The target was large ribosomal subunit protein uL29, from the Terrabacteria group.

Target sequence: MKYTDIKAMSDEELSKKLEEGRAELFNLRFQMATSQLDNTARVKTVKRDIARVQTEMRSRQIAAESAADQK

Starting binder sequence: SREERKERLMRELISLNKLLQKIVKSGDVEELLKLAEKVVDVAEEMGDGEAKRSVKSAAGAVRKTGSKVDIAKLKVALYESLFLLFMKARSQ

The predicted pose of the binder on its target:
Amino acid sequence: MKYTDIKAMSDEELSKKLEEGRAELFNLRFQMATSQLDNTARVKTVKRDIARVQTEMRSRQIAAESAADQK
Amino acid sequence: SREERKERLMRELISLNKLLQKIVKSGDVEELLKLAEKVVDVAEEMGDGEAKRSVKSAAGAVRKTGSKVDIAKLKVALYESLFLLFMKARSQ
Repeated sequence: MKYTDIKAMSDEELSKKLEEGRAELFNLRFQMATSQLDNTARVKTVKRDIARVQTEMRSRQIAAESAADQK
Repeated sequence: SREERKERLMRELISLNKLLQKIVKSGDVEELLKLAEKVVDVAEEMGDGEAKRSVKSAAGAVRKTGSKVDIAKLKVALYESLFLLFMKARSQ
């Protein structure tokens, strides 16, 4: 997932993307626990996408809090 | 026996996870809500009040709003609860 795609997303789209990433991660963990699936590349990719979304959401939250503190 | 109950629960949770994957691909929200009821029943049998509350709350939000974000949250609640219930059943 590209950085510019994340920047273009609304707060609602980011939230949906985060939930989708979390859902996929739990499913991958379930598949690993119940089968001999060793797909570390997919797990790492999903974790990275979640982290990028979380970073952007936090950046927006910090900006909003800083604006509130100035008022 | 405990071992038979443990194996039955683990098998059922695996079956529910596979069903969830199928429903997510189809996008059928009504089937998603039906699956949520089955997961709540398993959580209740296992005495897991947190899993029960989490899935019921997310399903209730979907019934109320039908929004894409609430549907995504229900999917997370289902995948998370199935994983945690499976790990709990395995550890018994």

All structures and binding outcomes described here were predicted by computation, and none came from an assay.

Tyr79Lys in the binder was expected to lower affinity for the target sharply. In the starting design, Tyr79 on the binder's fourth helix rested against the target's Ala23 and Asn27. With lysine, the binder could not be placed reliably, perhaps because this uncharged patch accommodated a positive charge poorly.

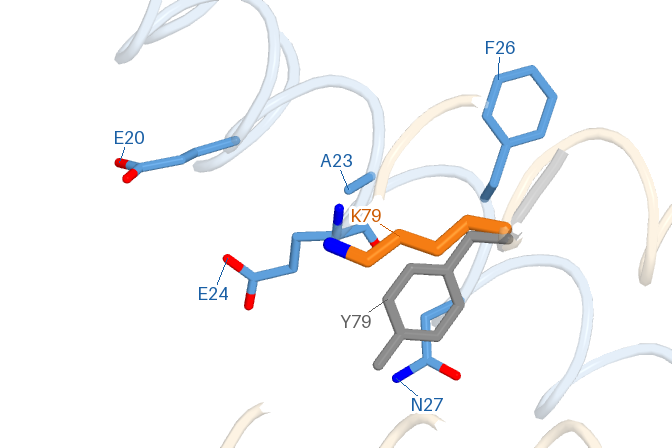
Tyr79Lys laid onto the earlier pose near target Ala23, Phe26 and Asn27, with the old side chain gray, the new one orange and target residues blue. These views use one predicted model apiece and draw its polar contacts as dashes; a bond that most other predictions lack is treated as absent in the text.

Asn17Tyr was evaluated for binding, and the prediction was unfavorable. Asn17, on the binder's first helix, hydrogen-bonded to target Asn27 and lay against Phe30. Tyrosine kept both interactions and also bonded to the Asn27 backbone, but binder Ile14 lost target Thr34 and binder Gln21 stopped packing against Asn27. The large ring may have crowded its neighbors.

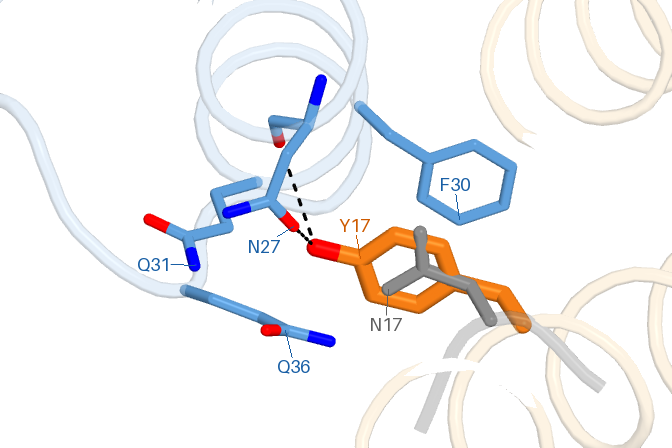
Asn17Tyr with target Asn27, Phe30 and Gln31.

In the Leu82Ala variant, predicted recognition of the target was intact. Both side chains only grazed target Phe30 from the fourth helix, which probably left little to lose, although binder Phe86 slipped off target Ala33. The edit was not kept.

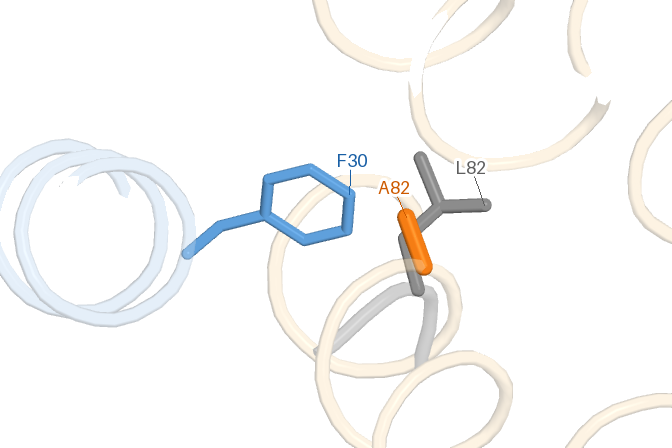
Leu82Ala beside target Phe30.

The Ile14Asn + Asn17Ser variant looked, as modelled, like a far worse binder than the best design so far, still the starting one. Ile14 on the first helix had covered target Phe30 and Thr34, while Asn17 bonded to Asn27. The variant had no dependable binding position. A polar replacement for isoleucine and a shorter hydrogen-bonding group could each have contributed.

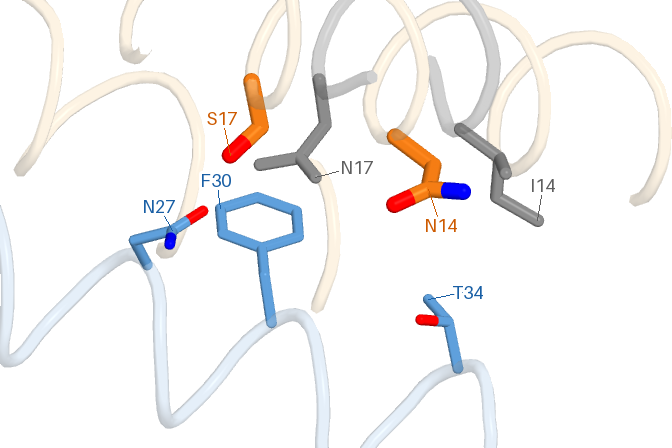
Ile14Asn + Asn17Ser with target Asn27, Phe30 and Thr34.

Asn17Gln was expected to leave affinity about the same. The longer amide still bonded to target Asn27 and touched Phe30, suggesting some tolerance in reach, though binder Phe86 lost target Ala33. Asn17 stayed.

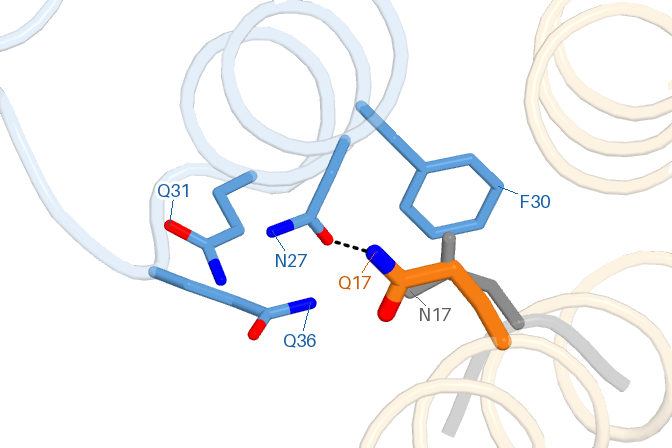
Asn17Gln with target Asn27, Phe30 and Gln31.

The step to Tyr79Phe drew a favorable binding prediction. Phenylalanine lay against target Ala23 and Asn27 just as tyrosine had, so the contacts did not explain the gain. The hydroxyl had no hydrogen bond to the target, and removing it may have avoided the cost of shielding a polar group from water. This became the best design so far.

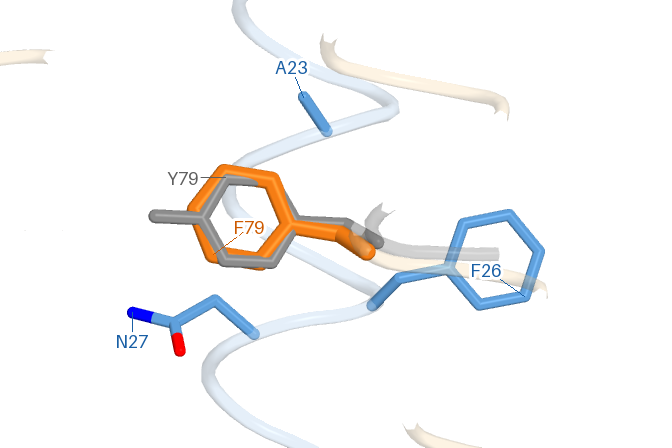
Tyr79Phe with target Ala23, Phe26 and Asn27.

In the Asn17His + Phe86Tyr variant, predicted recognition was better. His17 preserved the bond to target Asn27 and the contact with Phe30, while Tyr86 on the fourth helix covered target Phe30, Ala33 and Thr34 as phenylalanine had. Elsewhere, binder Phe79 gained target Phe26, and binder Gln21 stopped packing against Asn27. The fit may have shifted subtly, but neither edit could be credited alone. Both were carried forward.

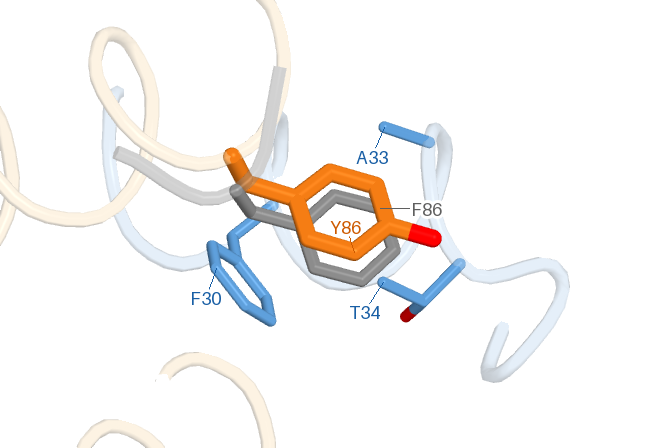
Phe86Tyr with target Phe30, Ala33 and Thr34.

The Lys75Glu + Arg90Tyr variant was predicted to be a worse binder than the best design so far. Binder position 75, on the fourth helix, only brushed target Ala23 with either residue. Arg90 had hydrogen-bonded to the backbone of target Ala33, whereas tyrosine found no lasting contact. That loss need not have been the cause, since the charge reversal at 75 may have been unwelcome opposite a target helix bearing several glutamates.

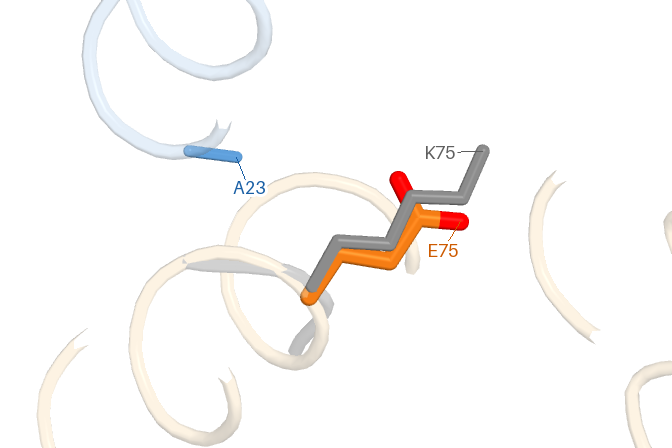
Lys75Glu beside target Ala23.

Leu13Arg + Glu80Asn was expected to lower affinity greatly. Leu13 on the binder's first helix had scarcely reached target Phe30, and Glu80 on the fourth had leaned on target Phe26. No convincing complex emerged for the variant. Arginine may have disturbed the binder's own packing, or the shorter asparagine may have served Phe26 poorly, but the two effects could not be separated.

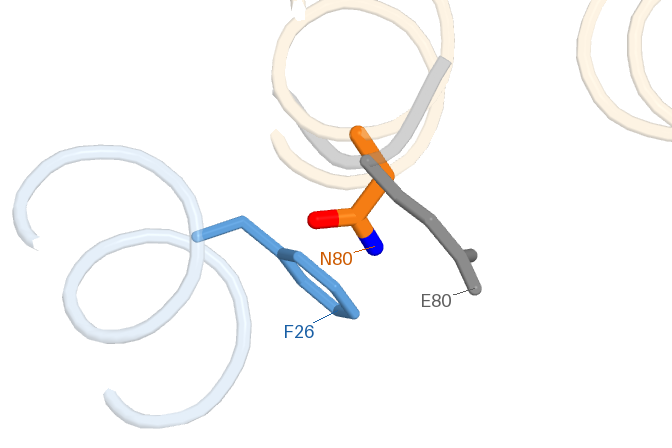
Glu80Asn laid onto the earlier pose beside target Phe26.

For Arg90Ile, the computed call on binding was neutral. Isoleucine gave up the bond to the backbone of target Ala33 and made no stable contact of its own, while binder Val69 picked up target Lys16. The bond thus seemed dispensable, which pointed the earlier decline toward Glu75 or tyrosine itself. Arg90 was retained.

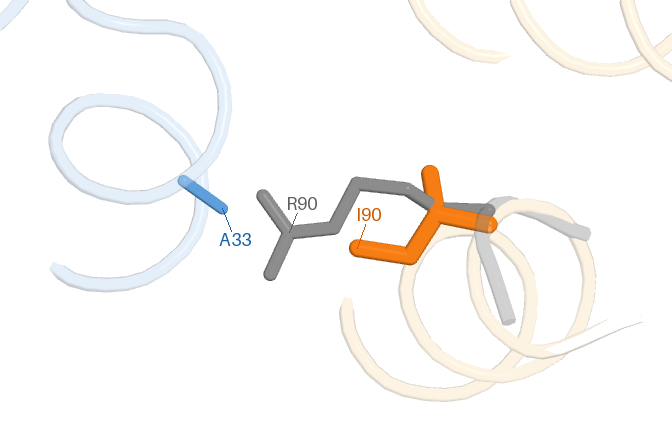
Arg90Ile near target Ala33.

In the Glu80Asp variant, predicted recognition was poorer. Aspartate still touched target Phe26 and added a salt bridge to Arg29, but binder Phe83 lost its contact with Phe26. Binder Gln21 moved its hydrogen bond from target Asn27 to Gln31 while regaining packing on Asn27, and binder Val69 reached target Lys16. The new charge pair apparently did not repay the rearrangement, and aspartate is also less suited to a helix than glutamate.

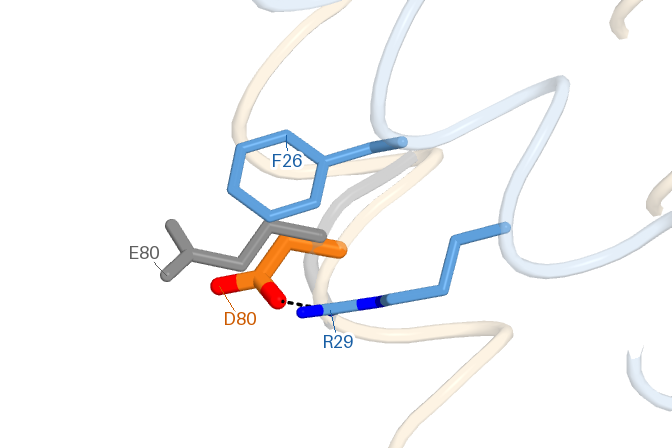
Glu80Asp with target Phe26 and Arg29.

The Phe79Tyr + Tyr86Trp variant looked like a worse binder in the prediction. Tyr79 kept target Ala23, Phe26 and Asn27, and Trp86 kept Phe30, Ala33 and Thr34. Binder Arg90 lost its bond to Ala33, and binder Val69 gained target Lys16. Restoring the hydroxyl at 79 undid an earlier improvement and plausibly contributed, leaving the effect of tryptophan uncertain.

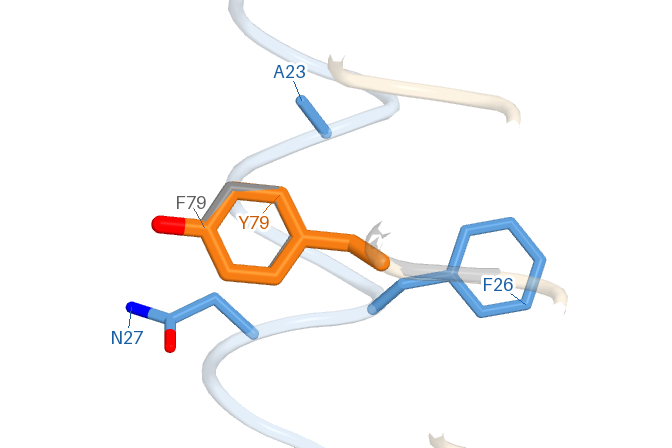
Phe79Tyr with target Ala23, Phe26 and Asn27.

Ala72Tyr was expected to lower affinity. Alanine on the fourth helix sat against target Glu19, whereas tyrosine lay along Lys16 and Glu20 and hydrogen-bonded to both. Binder Lys68 then lost target Lys16, and binder Phe79 lost target Phe26. A small residue here probably let the helices sit close together, which seemed to matter more than the added bonds.

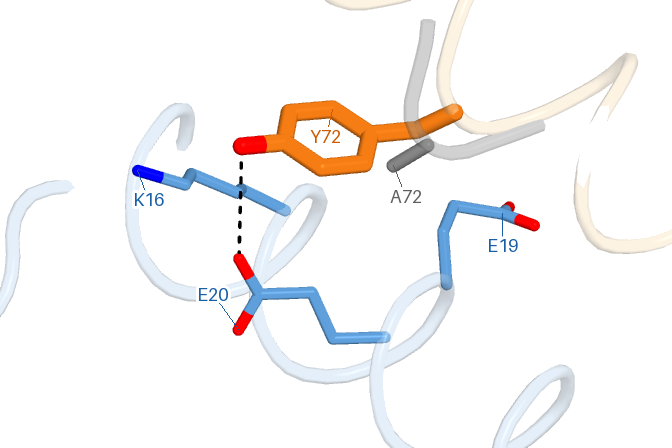
Ala72Tyr with target Lys16, Glu19 and Glu20.

His17Phe was assessed next, and the predicted effect on binding was strongly unfavorable. Phenylalanine pressed against target Asn27, Phe30 and Gln31 but could not make histidine's hydrogen bond to Asn27, and binder Phe79 lost target Phe26. Together with the tyrosine result, this suggested that the site needed both a polar group and moderate size.

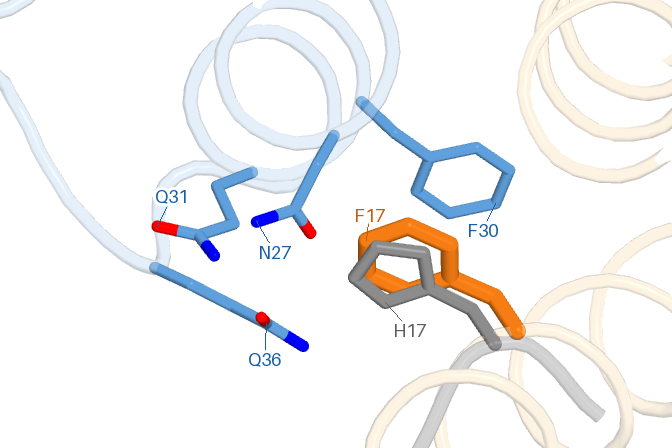
His17Phe with target Asn27, Phe30 and Gln31.

In the Phe79Gly + Phe83Tyr variant, predicted recognition was essentially intact. Glycine gave up target Ala23 and Asn27 and hardly reached Phe26, while Tyr83 on the fourth helix kept phenylalanine's contacts with target Phe26, Arg29 and Phe30. Binder Gln21 gained packing on target Asn27, and binder Val69 on Lys16. These changes or the tyrosine may have compensated, but a ring at 79 was evidently not essential in this setting. Neither edit was kept.

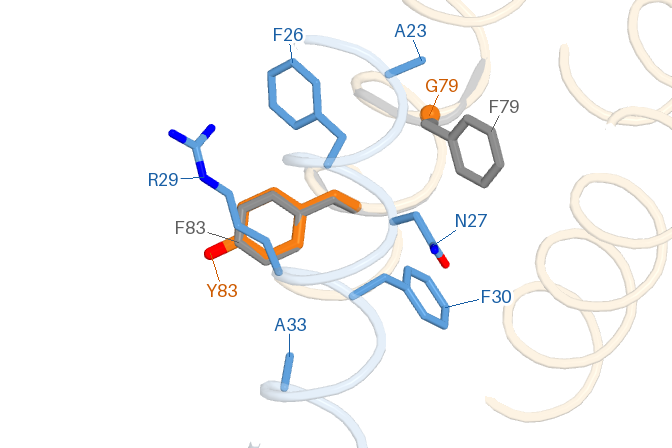
Phe79Gly + Phe83Tyr with target Ala23, Phe26, Asn27, Arg29 and Phe30.

The Phe83Leu variant looked, by prediction, like a better binder than the best design so far. Leucine held the same target residues, Phe26, Arg29 and Phe30, while binder Val76 gained Phe26 and binder Val69 gained Lys16. The smaller hydrophobic side chain may have nested more easily between the two target rings, letting the fourth helix settle. The edit was kept.

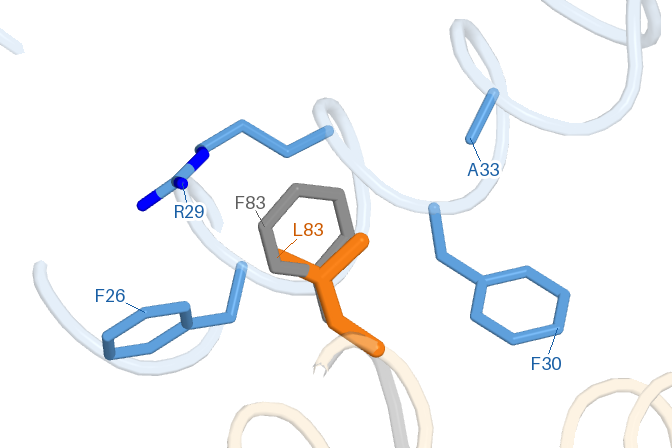
Phe83Leu with target Phe26, Arg29 and Phe30.

The best design overall carried Asn17His + Tyr79Phe + Phe83Leu + Phe86Tyr. It was predicted to bind far better than the starting design, with a confidently modelled interface.

Final binder sequence: SREERKERLMRELISLHKLLQKIVKSGDVEELLKLAEKVVDVAEEMGDGEAKRSVKSAAGAVRKTGSKVDIAKLKVALFESLLLLYMKARSQ

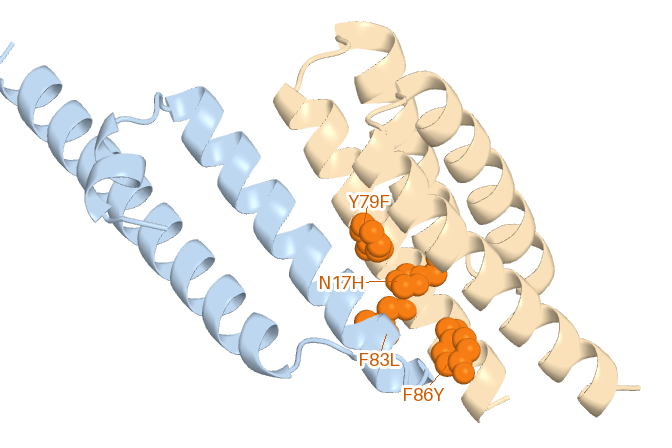
The whole final complex, with the target pale blue, the binder pale orange and side chains that differ from the start as orange spheres.

The predictions favored largely hydrophobic cover for the target's Phe26 and Phe30. Binder Val76, Phe79, Glu80 and Leu83 surrounded Phe26, while Ile14, His17, Leu82, Leu83 and Tyr86 met Phe30, with Ile14 and Tyr86 extending to target Thr34. Leucine was preferred over phenylalanine at binder position 83, phenylalanine over tyrosine at 79, glutamate over aspartate at 80, and alanine over tyrosine at 72. Position 17 called for a moderately sized hydrogen-bonding partner for target Asn27, such as histidine, asparagine or glutamine, with binder Gln21 also bonding there. Positions 82 and 90 tolerated alanine and isoleucine, respectively.

The predictions argued against lysine at 79 and large rings at 17 or 72, and against the pairs Ile14Asn + Asn17Ser, Leu13Arg + Glu80Asn, Lys75Glu + Arg90Tyr and Phe79Tyr + Tyr86Trp. Extra hydrogen bonds or a salt bridge brought no predicted benefit when they came at the expense of neighboring packing.